Mutating a nanobody against ribosomal silencing factor RsfS

A tryptophan on one strand of RsfS, the ribosomal silencing factor from Epsilonproteobacteria, lay beneath the CDR2 loop of a designed nanobody. All structures and binding changes described here were computed, not measured.

Target: MGIEKRAKRIKEVIEDKKGENVEIIDTSKGDYFVDRVIVGTSLSDRHTAALLDHLKEKLKPEGEEFLKVQEGEEWIVIDLGDILIHLMTDAYRQKYRIEDFLKELMSGKNE

Starting nanobody: QVQLVESGGGLVQPGRSLRLSCAASGYDISDYFDAWYRQAPGKQRELVASIFPGGITQYADSVKGRFTISRDNGKNTVYLQMNSLKPEDTAVYYCNVRGLKYWGQGTQVTVSS

A model of the two together, with the target as the first chain:
Amino acid sequence: MGIEKRAKRIKEVIEDKKGENVEIIDTSKGDYFVDRVIVGTSLSDRHTAALLDHLKEKLKPEGEEFLKVQEGEEWIVIDLGDILIHLMTDAYRQKYRIEDFLKELMSGKNE
Amino acid sequence: QVQLVESGGGLVQPGRSLRLSCAASGYDISDYFDAWYRQAPGKQRELVASIFPGGITQYADSVKGRFTISRDNGKNTVYLQMNSLKPEDTAVYYCNVRGLKYWGQGTQVTVSS
């Protein structure tokens, strides 16, 4: 399965468990650590952890390897190798604006 | 006004270590993601390491296992510990705070026999 379809599948899995405002950012052209970043909004700390568990349940049988999972307060980061998933509460998402940073990095890269 | 001061660069032999510091003033770094970038002569600036709120870190493949980014919120300072340095690590290293909004002036690291 190509990376575009894998990213769309991950978005669907997050939305199935009621994650909101899921964005996929193409980071392949900006010399970033991964080729795609997915950002999803959780409703609470508990919901963030539930989204992680749901992702493991659905994606591991489909062949995804969870290389590293970093669990902080209201913010979980999942490394699948070529895709990075950020799950965070709305408060954290608004405060840190990770997708704006990544979009600016991709669009402002000059050479 | 936000000010960033990088320090700790220098000329070192391969295999040695350096610790870079980025001291911030006029701004609290604890709530944001900060990063180290580097730019070698004739190359584009590349992301080397980043640290997110809560201590989540990420590294370029070329430095994994050798470099460590950290943050001391009490000193409002971001660090880059660089071990097992190679000639390929030669570059000007730049501190970036709050995701590209604030940049330091850079510190030169030269790794040469």

Residues are numbered sequentially along each chain, without an antibody numbering scheme. Initially, binder F52 and P53 rested on that tryptophan, target W75. Mutations always refer to the binder, and each step was compared with the reference, the best design up to that point.

Step 1. F33W enlarged a CDR1 ring that lay against target F101. The complex was predicted to bind less tightly than the starting design. No reliable pose emerged, so crowding by the larger indole was only a possible explanation.

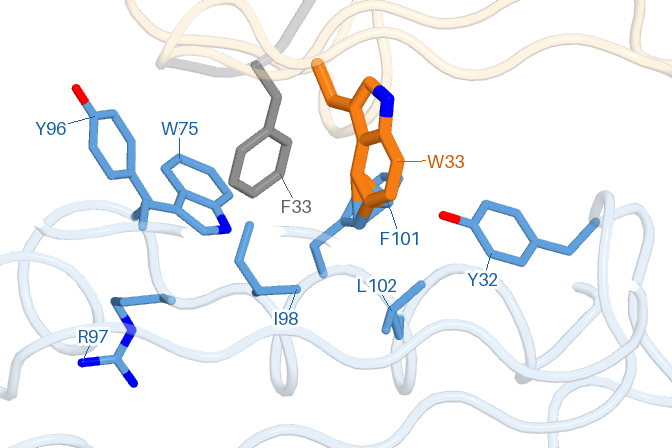
F33W near target Y32, W75 and F101, with the old side chain gray, the new one orange and target residues blue. Only one of the repeated predictions is pictured each time, with dashes for its possible hydrogen bonds; the text goes by what most predictions agree on, which may be fewer bonds.

Step 2. T57D/R98W/G99P altered a CDR2 threonine with a backbone hydrogen bond to target Q70, a CDR3 arginine without a steady partner, and a glycine that grazed target F101. The predicted effect was an improvement, and this variant became the reference. Binder D57 made a backbone hydrogen bond to target K68, and binder P99 met target R97. Binder W98 packed against target D100, F101 and E104 and hydrogen-bonded to the backbone of Y96 and R97, while binder K101 formed a salt bridge with target E104. Better coverage of this helical patch may have helped, but no mutation could be credited alone.

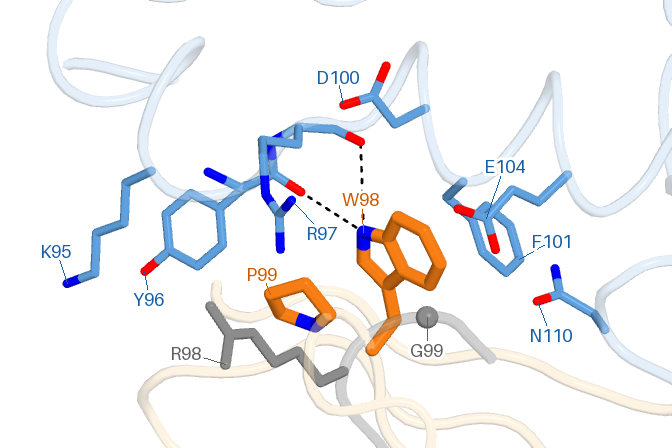
R98W/G99P near target Y96, R97, F101 and E104.

Step 3. F33Y added a hydroxyl to the binder ring touching target F101. It was likely a wash, and the reference stayed. The tyrosine kept that contact, while binder W98 traded its hydrogen bond to target Y96 for one to E104, apparently an even exchange.

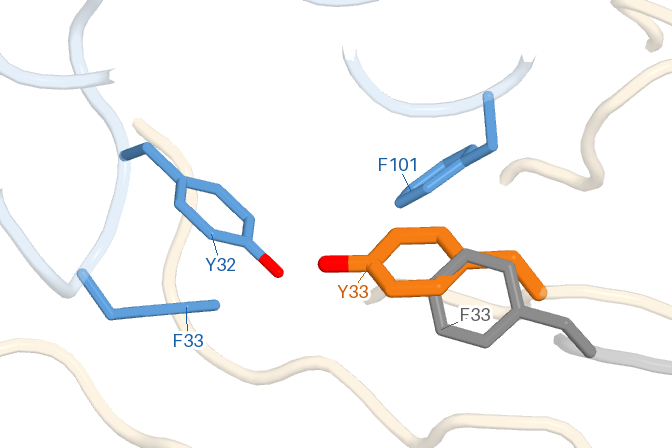
F33Y near target Y32, F33 and F101.

Step 4. Q58L replaced a CDR2 glutamine that hydrogen-bonded to target Y32 and lay against target F33 and L84. Predicted engagement intensified greatly, and the mutation was kept. Leucine gave up the hydrogen bond but retained both packing partners, and binder I56 gained a backbone hydrogen bond to target Q70. These nonpolar partners probably suited leucine better than an amide, which is costly to strip of water.

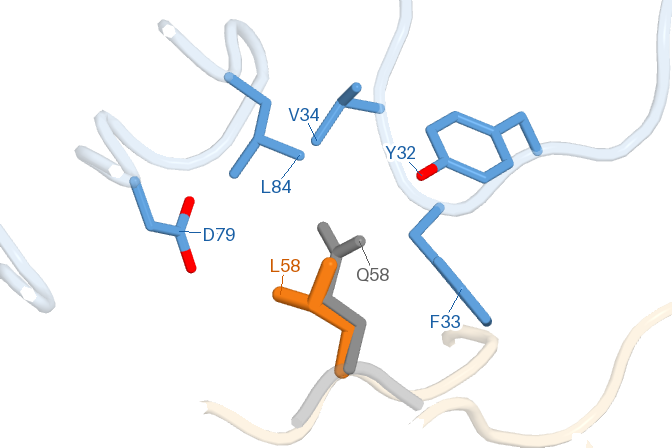
Q58L near target Y32, F33 and L84.

Step 5. L58M/K101R changed the leucine on target F33 and L84 and the lysine paired with target E104. The modelled complex bound less tightly than the reference. Both sets of contacts survived, but the arginine approached the like charge of target R97, and binder F33 lost target I98. Repulsion or a poorer fit of the flexible methionine could have been responsible.

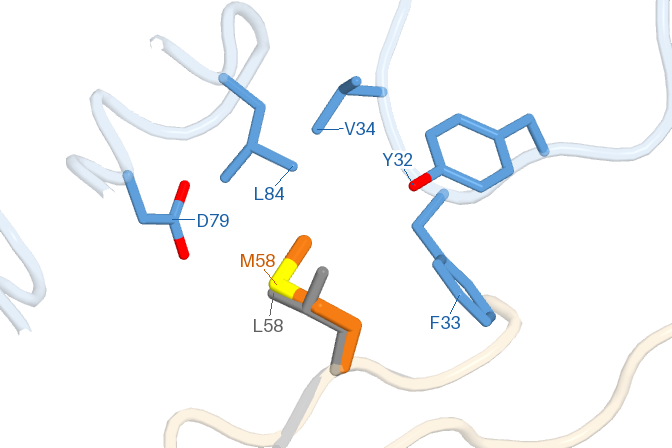
L58M near target Y32, F33 and L84.

Step 6. D31M/G54R replaced a CDR1 aspartate with a backbone hydrogen bond to target Y96 and a CDR2 glycine that brushed target Q70. The computed effect was a large reduction in binding. The variant had no dependable pose, leaving the cause unresolved.

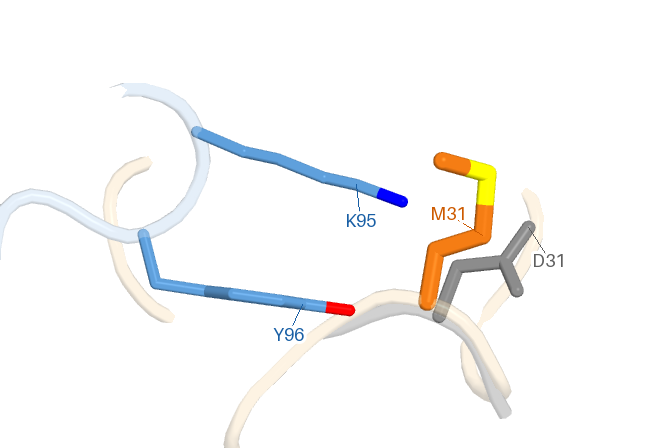
D31M near target K95 and Y96, overlaid on the earlier design's pose.

Step 7. F52N/Y59N/W98L exchanged three binder aromatics: F52 on target W75 and H86, Y59 just reaching target F33, and W98 on the patch around target F101. This was predicted to be a severe setback. The variant could not be placed confidently, plausibly because so much ring surface had gone at once.

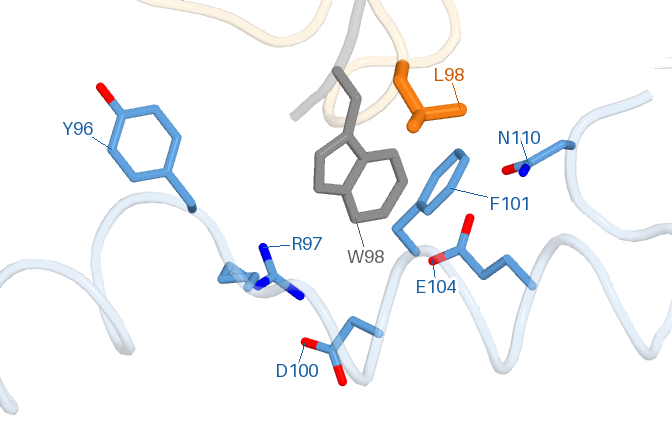
W98L near target Y96, F101 and E104, overlaid on the earlier design's pose.

Step 8. G54Q/D57Q/L58V changed the glycine beside target Q70, the aspartate by then salt-bridged to target K68, and the leucine on target F33 and L84. Engagement likely faded. Binder Q54 reached target W75, but Q57 found no stable partner, and V58 touched target Y32 and F33 while missing L84. The lost charge pair and shorter nonpolar side chain may both have contributed.

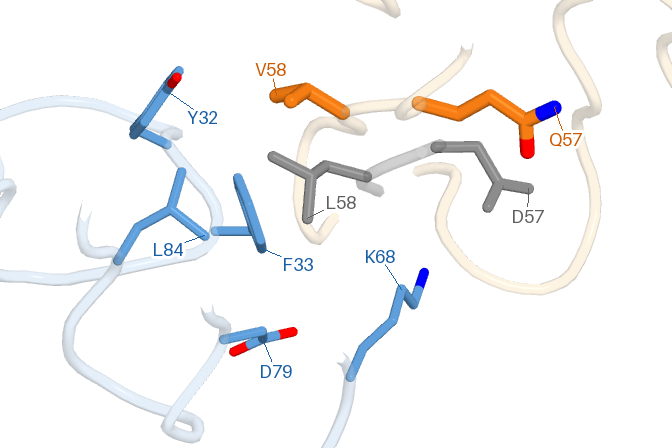
L58V/D57Q near target F33, K68 and L84.

Step 9. G54I put a branched side chain where glycine had scarcely touched target Q70. The complex was predicted to bind more tightly and became the reference. Isoleucine packed against target Q70 and W75 and took over from binder I56 the backbone hydrogen bond to Q70. Binder F52 shifted from target W75 to L84, and framework L47 gained a backbone hydrogen bond to target D31. Covering the tryptophan with a sizeable nonpolar group probably helped.

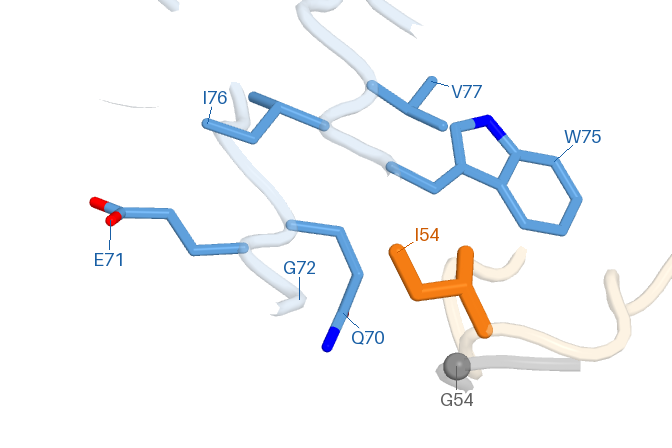
G54I near target Q70, W75 and V77.

Step 10. L58Q/W98N introduced amides in place of the leucine on target F33 and L84 and the tryptophan on target F101 and E104. The effect was a steep reduction in predicted binding. Glutamine regained target Y32 but lost L84, and asparagine kept only F101. As step 4 had suggested, the hydrogen bond seemed a poor substitute for leucine's packing.

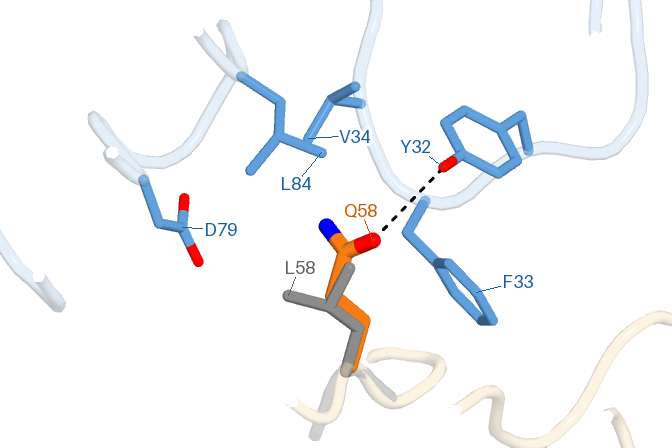
L58Q near target Y32, F33 and L84.

Step 11. L58V alone shortened the side chain resting on target F33 and L84. It was likely a major setback. Valine again touched target Y32 and F33 but missed L84, and binder L47 and S50 came away from target F33. Binder E46 also neared the like charge of target D31. Nonpolar character was apparently insufficient without leucine's reach and shape.

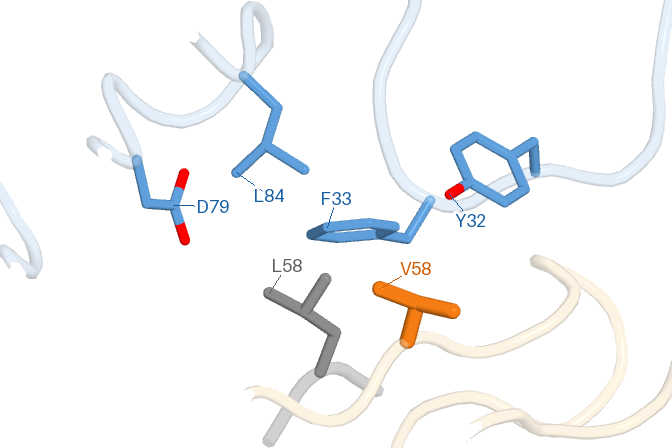
L58V near target Y32, F33 and L84.

Step 12. F33Y/W98V altered binder F33, now against target W75, Y96 and I98, and the tryptophan on target F101 and E104. Modelled engagement weakened. Tyrosine hydrogen-bonded to the target Y96 backbone and packed against W75, I98 and F101, whereas valine retained only F101. Since F33Y had been neutral in an earlier background, losing the large ring was the likelier cause.

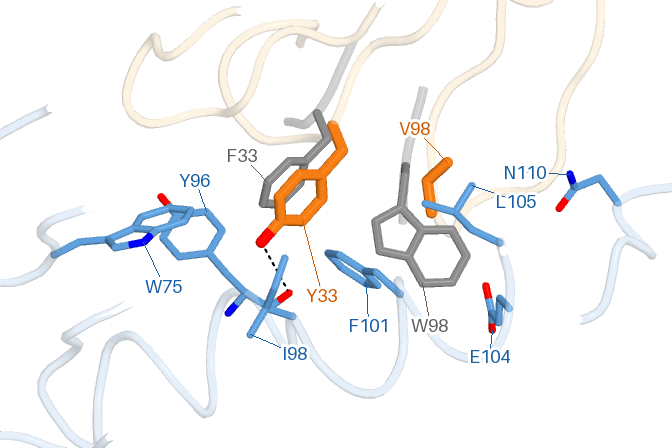
F33Y/W98V near target W75, Y96, F101 and E104.

Step 13. I54T placed a smaller, hydroxyl-bearing residue where isoleucine had met target Q70 and W75. The complex was expected to bind far less tightly. Threonine kept those contacts and added target V77, so its own contacts did not explain the drop. Possible causes were a hydroxyl in nonpolar surroundings and changes elsewhere, where binder F33 left target W75 and Y96.

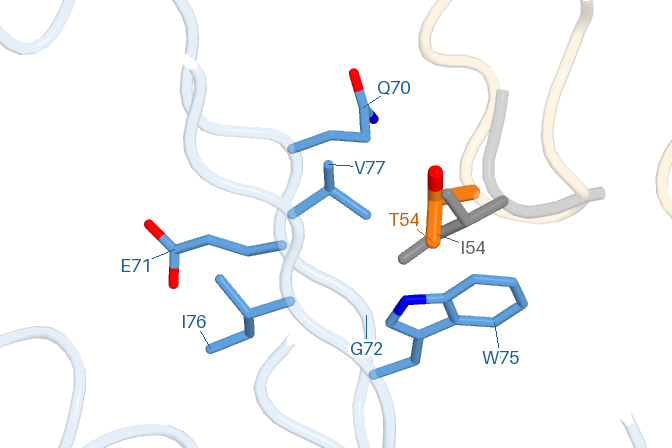
I54T near target Q70, W75 and V77.

Step 14. F52Q/P53I/I54T changed consecutive CDR2 residues, which had touched target L84 and H86, W75 and Y96, and Q70 and W75, respectively. Predicted binding fell sharply. Binder I53 and T54 kept their predecessors' partners, but Q52 only skimmed target W75 and H86. Because I54T had been damaging alone, the other mutations could not be judged separately.

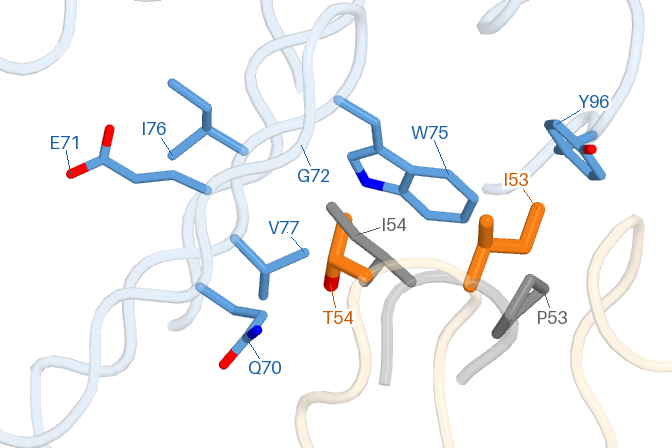
I54T/P53I near target Q70, W75 and Y96.

Step 15. I54T/W98N/K101Y replaced the isoleucine on target Q70 and W75, the tryptophan on target F101 and E104, and the lysine paired with E104. This was likely a large setback. No trustworthy pose was found, although I54T alone might have accounted for much of the loss.

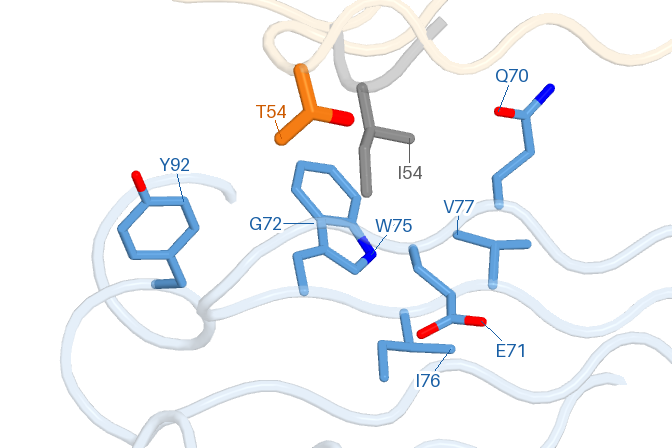
I54T near target Q70, W75 and V77.

Step 16. S50M/W98Y changed a CDR2 serine touching target F33 and the tryptophan on target F101 and E104. Engagement likely intensified, and both mutations were kept. Methionine spanned target F33 and F101, tyrosine preserved the ring's packing and hydrogen-bonded to the F101 backbone, and binder F52 regained target W75. The added packing and the hydrogen bond were both plausible contributors, though neither mutation was tested alone.

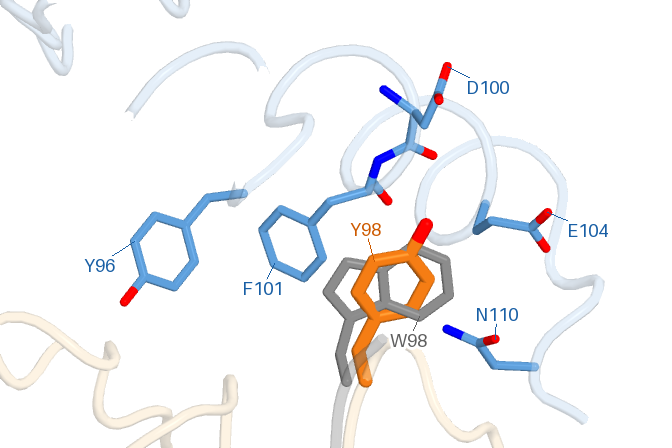
W98Y near target Y96, F101 and E104.

This last variant was the best overall, with a confidently modelled interface and far better predicted binding than the starting design. It carried S50M/G54I/T57D/Q58L/R98Y/G99P.

Final nanobody: QVQLVESGGGLVQPGRSLRLSCAASGYDISDYFDAWYRQAPGKQRELVAMIFPIGIDLYADSVKGRFTISRDNGKNTVYLQMNSLKPEDTAVYYCNVYPLKYWGQGTQVTVSS

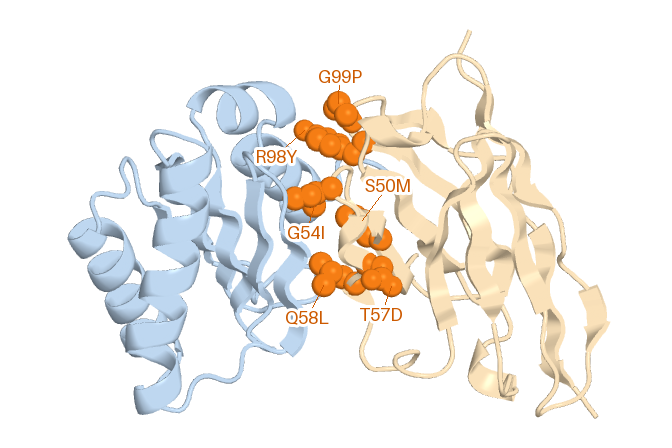
The final complex, with the target pale blue, the binder pale orange and side chains differing from the start as orange spheres.

The predictions favored well-fitted nonpolar side chains in CDR2, most clearly leucine at binder position 58, against target F33 and L84, and isoleucine at 54, against target Q70 and W75. Binder F33, F52 and P53 surrounded the same tryptophan, and framework L47 covered target D31 to F33. With less direct evidence, the predictions also favored an aromatic ring at binder position 98 against target F101 and E104, methionine at 50 between target F33 and F101, and complementary charges: binder D57 for target K68 and binder K101 for target E104. They argued against glutamine or valine at binder position 58, threonine at 54 and tryptophan at 33 and, though only in combinations, against smaller nonaromatic residues at 52 and 98.